An arginine on a strand of the target, an RNA 2',3'-cyclic phosphodiesterase from Bacillaceae, meets the CDR3 loop of the starting nanobody through packing, a backbone hydrogen bond and a salt bridge. The rest of the site combines aromatic side chains on strands with loops rich in lysine and arginine. All structures and binding outcomes here are computed predictions, and none has been measured experimentally.

Target sequence: MNEQHYFLSVPVSAEIKELYSKHLADLKKQYPFKQWPHPEDLHITLVFLGAVSTKKRQELIEQINQTLNSSGLSSFTLRIGGLNTFGNERSPRILWADVQGNLEKLHKLQREINGVCQNLDLRTDNRPYRPHMTIAKKWVGQMEFLLSDDPFTESFVEWDIPYFQLIEIHPKQSPKYKEIQRFNLGGE

Starting nanobody (VHH) sequence: QVKLEESGGGLVQAGGSLRLSCAASGSTFRIEDMGWFRQAPGKEREFVADINLFFGITYYADSVKGRFTIYRDNYKNTVYLQMNSLKPEDTAVYYCNASTATGVYEYWGQGTQVTVSS

A model of the two together, with the target as the first chain:
């Protein structure tokens, strides 16, 4: 626990945070997971960076800004989808809400920013990008997980993505994610 | 790819202790969490404990809290589960699990049997 860790993410709207907050007690009762994000920590990861030196962080910020100045990256709209899981189907590791909407623009953004990271020799994941919003982690129920109630599936909440963020992780705080840089996306 | 190798299982009397280990090899730089699940006969696989390899933060199932301790090697992607005050209900196959940052991918070990006799 000796170095600060970082990731790049797109934010979620206040409406999505409120939807989560409204249902959190019922979700916790129905789905015994060990960890539940603070509403202000809800996000959709673009690129996980891990530990990054101050020099590399400054280079990353500069290169992202140069990419934004020269690319066609623009704001776009997303929609929250229904719940699903990663991990063992009966004892899942992650409960997440699906991301829908302008996925083409989201994937373009992720590819461009991941490319910047790779050009700076930051080690990133090369496997297919799977956008999602984590709702809970680490099933601890005594019974098998069964997805039934899902307040997100029929919510149809949409929101605009006018920027993305560089986030610093403060694991002993709640909320634990601190925005240290914001990157505005242009209009179309 | 990531591979997980478990060791340290066996037979022990109630009240005894065992230490399990799990070594991760391969493309391990993406691994954020490592830990243990267990599956008793006729039951579903259940969470036991894990540790965040970035921050050293640990989590335990309520049934093992205070008796089991998870910790990591400082220089290797190896985690250990020290199991003290073992009870017959701790009898299970123990599986090492590792998951990536963001949580999208995970890996499982082959399992190691722990048997606690009364």
């Amino acid at each position: 626990m000796n170095e600060q860790h970082y990731f790049l993410s797109v934010p979620v709207s206040a409406e999505i945070k409120e939807l989560y907050s409204k249902h959190l007690a019922d979700l916790k009762k129905q789905y015994p997971f060990k960890q539940w994000p603070h509403p202000e920590d809800l996000h959709i990861t673009l690129v996980f960076l891990g530990a990054v030196s101050t020099k590399k962080r400054q280079e990353l910020i500069e290169q992202i800004n140069q990419t934004l100045n020269s690319s066609g990256l623009s704001s776009f709209t997303l929609r929250i989808g229904g719940l699903n899981t990663f991990g063992n189907e009966r004892s899942p590791r992650i409960l997440w809400a699906d991301v829908q909407g302008n996925l083409e623009k989201l994937h373009k953004l992720q590819r461009e920013i991941n490319g910047v990271c790779q050009n700076l020799d930051l080690r990133t994941d090369n496997r297919p990008y799977r956008p999602h919003m984590t709702i809970a982690k680490k099933w601890v129920g005594q019974m098998e997980f069964l997805l039934s109630d899902d307040p997100f599936t029929e919510s149809f909440v949409e929101w605009d993505i006018p920027y993305f963020q560089l986030i610093e992780i403060h694991p002993k705080q709640s909320p634990k994610y601190k925005e240290i840089q914001r990157f505005n996306l242009g209009g179309e | 790819q990531v591979k997980l190798e478990e060791s340290g299982g066996g037979l022990v009397q109630a009240g005894g202790s065992l230490r399990l280990s799990c070594a991760a090899s391969g493309s391990t730089f993406r691994i954020e969490d490592m830990g243990w699940f267990r599956q008793a006969p006729g039951k579903e696989r259940e969470f036991v404990a894990d540790i965040n390899l970035f921050f050293g933060i640990t989590y335990y199932a309520d049934s093992v809290k205070g008796r089991f301790t998870i910790y990591r090697d400082n220089y290797k992607n190896t985690v250990y589960l020290q199991m003290n005050s073992l009870k017959p209900e701790d009898t299970a196959v123990y599986y090492c699990n590792a998951s990536t940052a963001t949580g999208v991918y995970e890996y499982w070990g082959q399992g190691t049997q722990v048997t606690v006799s009364s």

Residues are numbered sequentially along each chain, not by an antibody scheme, which makes that arginine Arg93. In the starting model, the binder's CDR1 lies by target Arg123 to Arg127 and also reaches Lys138. CDR2 rests on target His5, Phe48, Ile169 and Pro171, while CDR3 extends from Arg93 to target Thr45, Phe48, Phe86 and Arg130. Each mutant is made from, and compared with, the current lead, initially the starting nanobody. All substitutions are in the binder.

## Mutant 1: positions 101 and 104

According to the prediction, phenylalanine in place of Ala101 and arginine in place of Val104, both in CDR3, make the binder worse at holding the target. Phe101 keeps the alanine's contact with target Phe48 and adds Phe7 and Ile169. Arg104 lies against target Phe86 and Arg130, as valine does, but brings a positive charge close to the latter. Repulsion may outweigh the added packing, although the two effects cannot be separated. Neither substitution is kept.

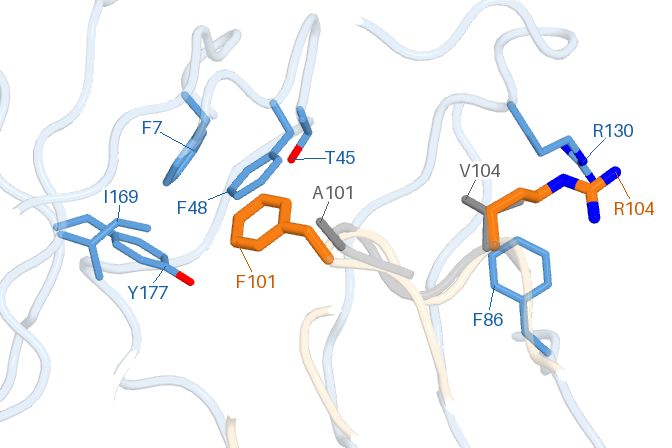
Phenylalanine in place of Ala101 and arginine in place of Val104, with old side chains gray, new ones orange, and target residues including Phe7, Phe48, Phe86 and Arg130 blue. Dashes in these pictures mark polar contacts in a single prediction; the text counts only contacts that most of the models share.

## Mutant 2: position 59

With phenylalanine in place of Tyr59, the mutant is predicted to match the current lead as a binder. This CDR2 ring still rests on target Lys34, but without its hydroxyl it loses the hydrogen bond to target Gln35. That bond appears to contribute little. The lead retains tyrosine.

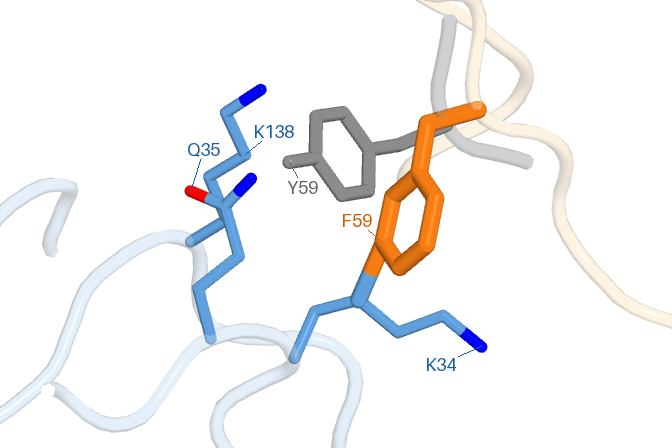
Phenylalanine in place of Tyr59, beside target Lys34, Gln35 and Lys138.

## Mutant 3: position 101

Valine in place of Ala101 leaves the computed stability of the complex about the same. Both side chains touch target Phe48, and the extra methyl groups find no new partner. Elsewhere, binder Arg30 stops packing against target Asp125. Valine is not adopted.

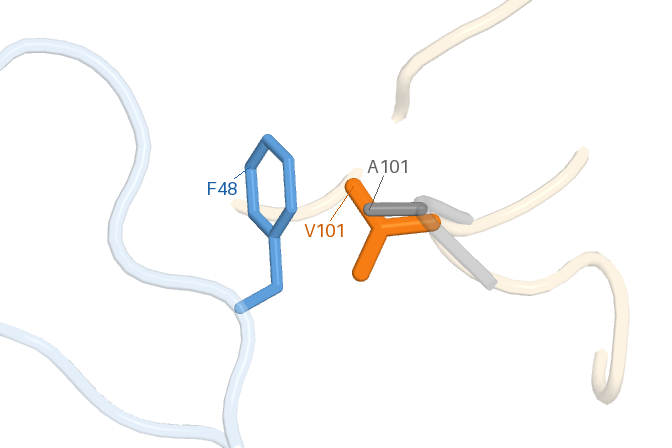
Valine in place of Ala101, next to target Phe48.

## Mutant 4: position 30

The prediction is that isoleucine in place of Arg30, in CDR1, improves the binder's hold on the target. The arginine forms a salt bridge with target Asp125 but sits near the positive target Arg127. Isoleucine keeps the packing against Asp125 and has neither charge interaction. Binder Phe29 gains contact with target Thr124, while contacts with target Val140 and Thr45 lapse. In this background, relief from repulsion may be worth more than the salt bridge. This mutant becomes the current lead.

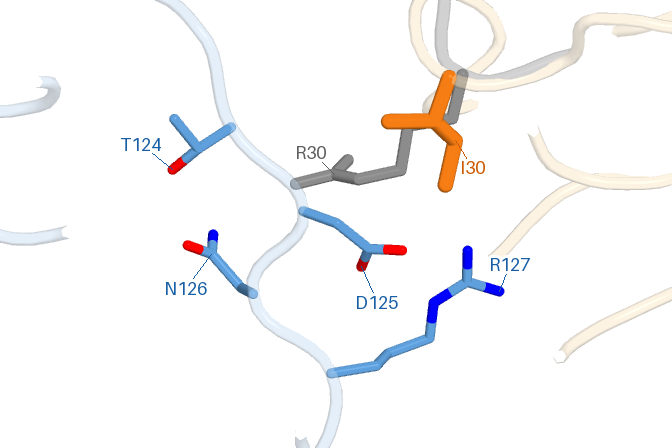
Isoleucine in place of Arg30, with target Thr124, Asp125, Asn126 and Arg127.

## Mutant 5: position 106

If aspartate is put in place of Glu106, the mutant is expected to bind about as well as the current lead. The shorter CDR3 side chain preserves both the packing and the salt bridge with target Arg93, suggesting that either acid can reach this partner. Glutamate stays.

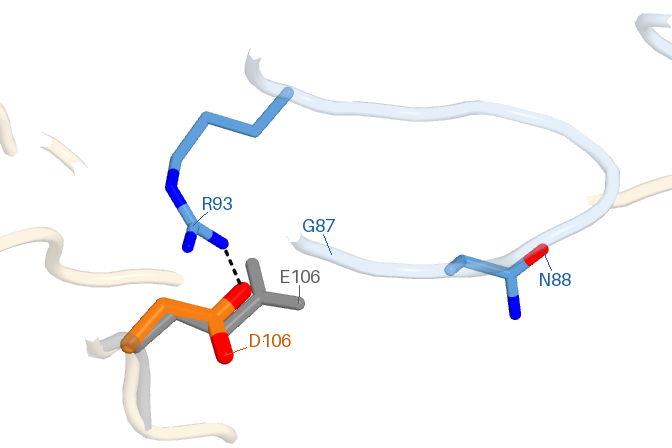
Aspartate in place of Glu106, near target Gly87, Asn88 and Arg93.

## Mutant 6: positions 33 and 101

Glutamate in place of Asp33, together with proline in place of Ala101, stabilizes the modelled complex. In CDR1, Asp33 pairs only with target Lys138, whereas the longer Glu33 also reaches Lys137. Pro101 maintains the contact with target Phe48 and may stiffen CDR3. In the binder's framework, Arg45 gains a backbone hydrogen bond to target Ser91 and Phe47 settles against target Lys138 and Val140, though CDR1 loses packing on target Thr124 and Asp125. Neither substitution can be credited alone, and both pass into the new lead.

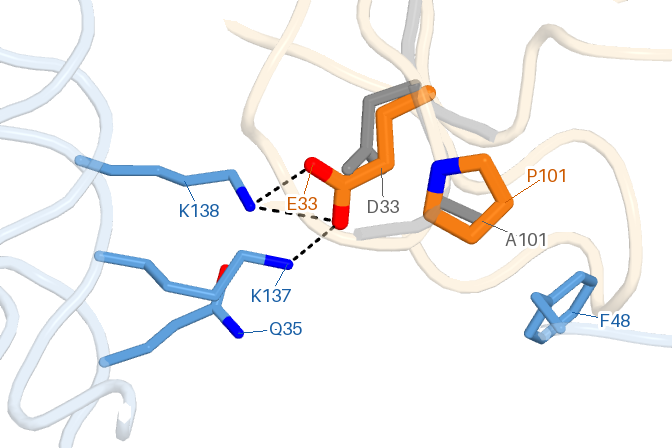
Glutamate in place of Asp33 and proline in place of Ala101, with target Gln35, Phe48, Lys137 and Lys138.

## Mutant 7: positions 97, 99 and 102

According to the prediction, serine in place of Asn97, lysine in place of Ser99 and isoleucine in place of Thr102 make the binder far worse at holding the target. In the lead's CDR3, Asn97 grazes target Arg93, Ser99 packs against it, and Thr102 touches target Thr45 and makes a backbone hydrogen bond to target His132. The mutant cannot be placed reliably, so its contacts are unknown. A lysine beside Arg93 is one plausible cause. All three substitutions are discarded.

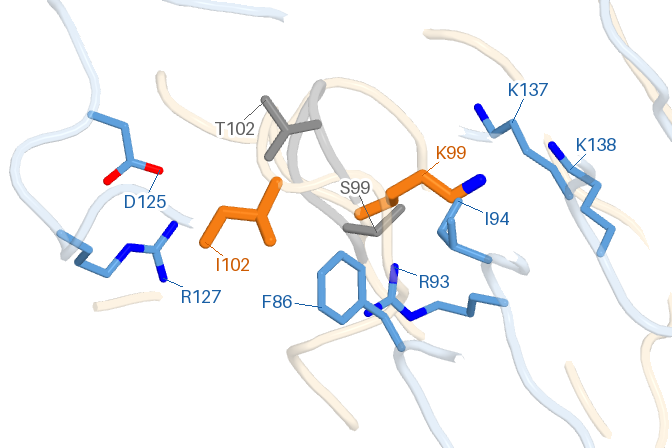
Isoleucine in place of Thr102 and lysine in place of Ser99, overlaid on the lead's pose among target residues including Arg93, Ile94 and Lys137.

## Mutant 8: position 100

With glutamate in place of Thr100, predicted binding is level with that of the current lead. The CDR3 threonine only brushes target Asp125 and Arg127. Glutamate forms a salt bridge with Arg127 but approaches the negative Asp125, and binder Tyr105 loses its hydrogen bond to the backbone of target Pro128. Gains and losses may cancel, and the lead is unchanged.

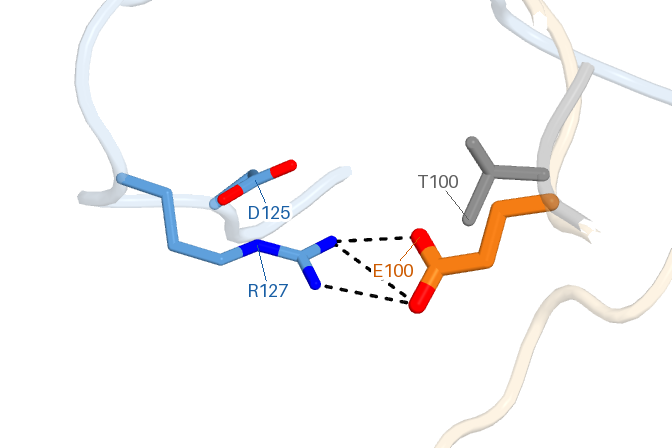
Glutamate in place of Thr100, beside target Asp125 and Arg127.

## Mutant 9: positions 50, 59 and 106

Tryptophan in place of Asp50, histidine in place of Tyr59 and phenylalanine in place of Glu106 greatly destabilize the predicted complex. Trp50, in CDR2, still touches target Lys138 but cannot form the aspartate's salt bridge. Phe106 gives up the pairing with target Arg93 and lies on Phe86 and Gly87 instead. His59 keeps target Lys34 but loses Gln35 and Lys138. Removing acids that face a basic surface is a likely cause, though no substitution is isolated. None is retained.

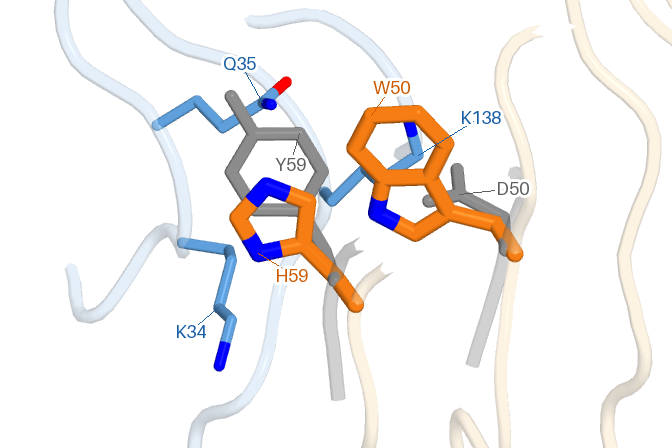
Histidine in place of Tyr59 and tryptophan in place of Asp50, with target Lys34, Gln35 and Lys138.

## Mutant 10: positions 29, 57 and 104

In the prediction, tryptophan in place of Phe29, tryptophan in place of Ile57 and leucine in place of Val104 weaken the binder's hold. Each larger residue keeps the old contacts, with Trp29 adding target Thr124 and Trp57 adding target Lys176. However, binder Glu33 loses target Lys137, and the framework loses target Ser91 and Val140. The added bulk may shift the binder away from these partners. The current lead stands.

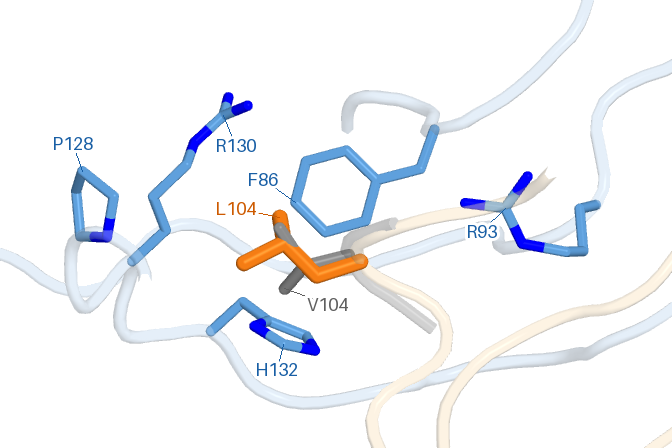
Leucine in place of Val104, among target Phe86, Arg93, Pro128, Arg130 and His132.

## Mutant 11: positions 59 and 102

If tryptophan is put in place of Tyr59 and serine in place of Thr102, the current lead is expected to remain the better binder. Trp59 keeps target Lys34 and reaches Val140, but leaves Gln35 and Lys138. Ser102 retains the backbone hydrogen bond to target His132 but, lacking a methyl group, no longer packs against Thr45. The salt bridge from binder Glu33 to target Lys137 also disappears. Either substitution could be responsible, and both are dropped.

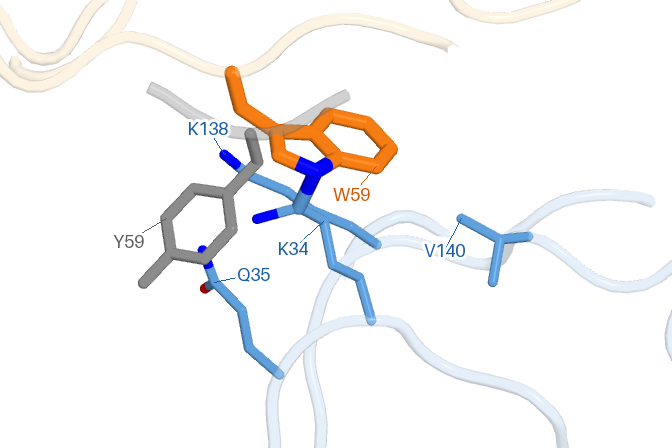
Tryptophan in place of Tyr59, near target Lys34, Gln35, Lys138 and Val140.

## Mutant 12: positions 30, 59 and 100

Arginine in place of Ile30, leucine in place of Tyr59 and glutamate in place of Thr100 together stabilize the computed complex. Whereas Ile30 scarcely reaches the target, the restored Arg30 pairs with target Asp125 and hydrogen bonds to the backbone of Thr124. Glu100 pairs with target Arg127, while binder Tyr105 and Tyr107 lose hydrogen bonds. Leu59 preserves the tyrosine's packing without its bond to target Gln35, and binder Phe47 gains contact with target Lys34 and a backbone-to-backbone hydrogen bond with Trp139.

Earlier, removing Arg30 is favorable and adding Glu100 alone is neutral. Together they may complement the target's Asp125 and Arg127, each easing the other's repulsion, but the gain could equally come from Leu59. All three are carried into the new lead.

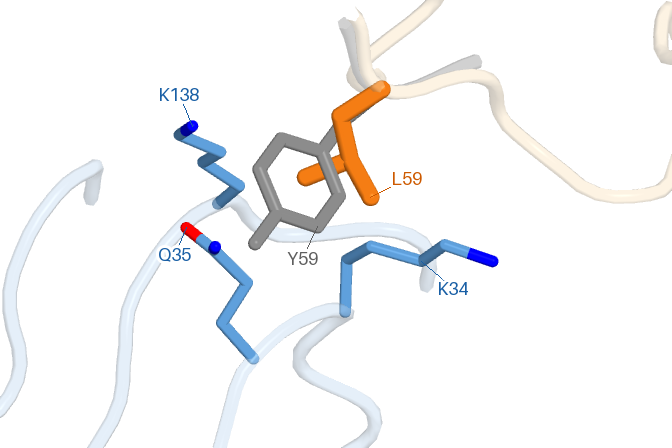
Leucine in place of Tyr59, with target Lys34, Gln35 and Lys138.

## Mutant 13: position 55

According to the prediction, methionine in place of Phe55 loosens the binder's hold on the target. Both CDR2 side chains lie against target His5, Ile169 and Pro171, so the contacts do not explain the loss. A rigid, flat ring may fit this patch better than a flexible chain. Phenylalanine stays.

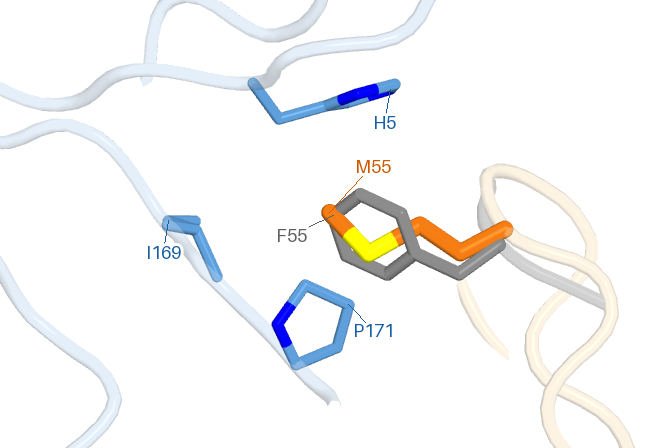
Methionine in place of Phe55, beside target His5, Ile169 and Pro171.

## Mutant 14: position 29

With leucine in place of Phe29, the mutant is predicted to equal the current lead. Either side chain makes only glancing contact with target Arg123, so this CDR1 position appears peripheral in the lead's pose. Leucine is not taken forward.

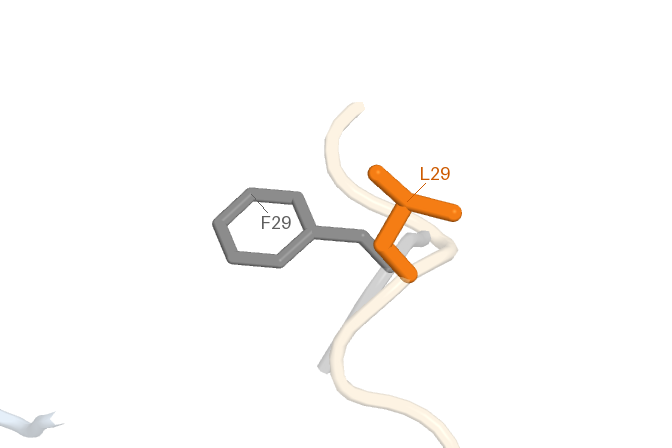
Leucine in place of Phe29, with no target residue near enough to be drawn.

## Mutant 15: position 99

Tyrosine in place of Ser99 destabilizes the modelled complex. The ring keeps the serine's contact with target Arg93 and adds Ile94. Meanwhile, binder Glu33 loses target Lys137, and binder Phe47 loses target Lys34 and Trp139. A large residue here may wedge the surfaces apart, so that a local gain costs contacts further away. Serine is retained.

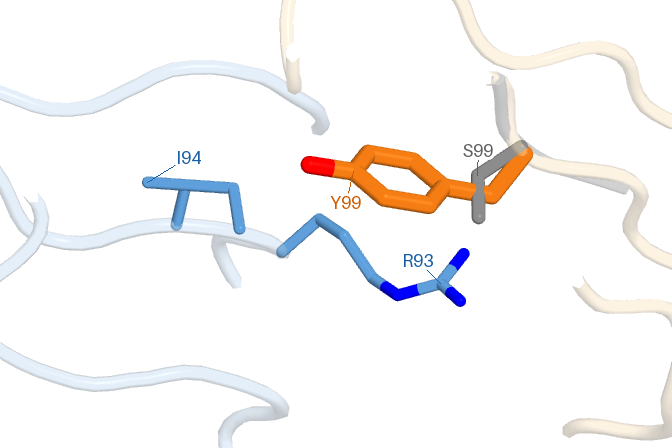
Tyrosine in place of Ser99, next to target Arg93 and Ile94.

## Mutant 16: positions 59, 100 and 104

The prediction is that tyrosine in place of Leu59, valine in place of Glu100 and alanine in place of Val104 make the binder worse at holding the target. Tyr59 recovers the hydrogen bond to target Gln35, and Ala104 keeps the valine's partners while adding a backbone hydrogen bond to target Arg130. However, Val100 cannot pair with target Arg127, and binder Phe47 loses target Lys34 and Trp139. The added hydrogen bonds apparently do not compensate, and the set is rejected.

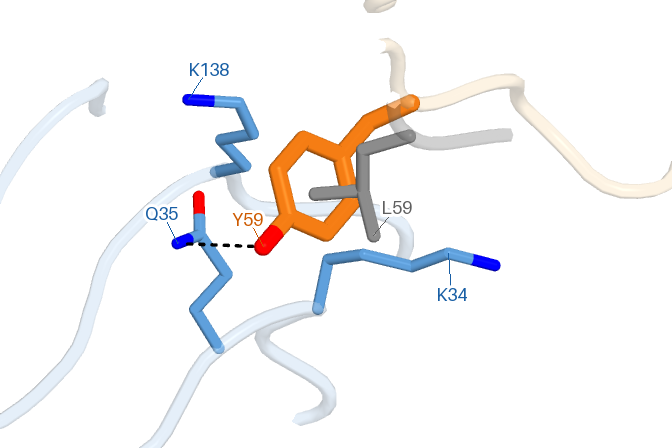
Tyrosine in place of Leu59, near target Lys34, Gln35 and Lys138.

## Mutant 17: position 103

If isoleucine is put in place of Gly103, the current lead is expected to bind better than the mutant. The CDR3 glycine makes a backbone hydrogen bond to target Arg93. Isoleucine trades this for packing against target Arg93, Ile94 and Lys137, while binder Glu33 loses Lys137 and binder Ser99 loses Arg93. The loop probably approaches closely here because there is no side chain. Glycine is kept.

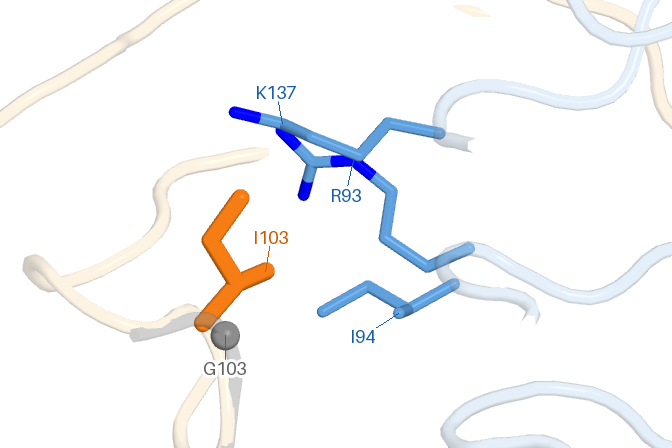
Isoleucine in place of Gly103, among target Arg93, Ile94 and Lys137.

## Mutant 18: position 30

Asparagine in place of Arg30 leaves the predicted stability of the complex essentially unchanged. The arginine's bonds to target Thr124 and Asp125 go, as does its unfavorable proximity to Arg127, and asparagine hydrogen bonds to target Arg123 instead. A positive charge therefore seems dispensable here. The lead retains arginine.

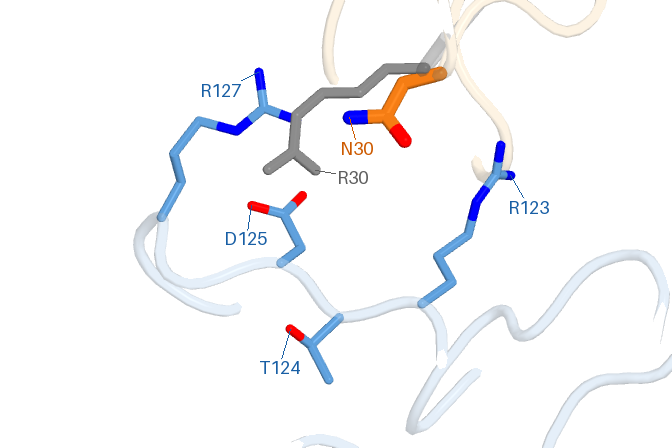
Asparagine in place of Arg30, with target Arg123, Thr124, Asp125 and Arg127.

## Final design and preferences of the target

Mutant 12 is the best design overall and is predicted to bind far better than the starting nanobody. It carries glutamate in place of Asp33, leucine in place of Tyr59, glutamate in place of Thr100 and proline in place of Ala101, with position 30 back at its original arginine.

Final sequence: QVKLEESGGGLVQAGGSLRLSCAASGSTFRIEEMGWFRQAPGKEREFVADINLFFGITLYADSVKGRFTIYRDNYKNTVYLQMNSLKPEDTAVYYCNASEPTGVYEYWGQGTQVTVSS

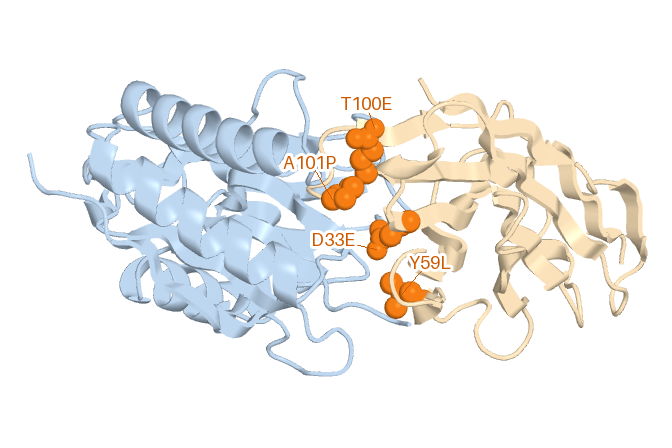
The whole final complex, with the target pale blue, the binder pale orange and side chains that differ from the start as orange spheres.

The predictions favor a binder that presents acids to this basic site. Binder Glu33 spans target Lys137 and Lys138, binder Asp50 also pairs with Lys138, and either glutamate or aspartate at position 106 serves target Arg93. Binder Glu100 meets target Arg127, although it features in an improvement only alongside other substitutions.

For packing, the models favor phenylalanine over methionine at binder position 55, beside Phe54. They accept compact alanine, valine or proline at 101, against target Phe48, and the best design keeps Thr102 and Val104. Position 59 suits a moderately sized hydrophobic residue against target Lys34 and needs no hydroxyl. Positions 29 and 30 are comparatively tolerant.

The clearest thing to avoid is bulk at binder Ser99 or Gly103, next to target Arg93. Combined substitutions also argue, less directly, against positive charge at 99 or 104 and against aromatic residues in place of the acids at 50 and 106. Larger side chains repeatedly gain local contacts while predicted binding falls, often as binder Glu33 loses target Lys137, so the predictions favor preserving that salt bridge over adding bulk.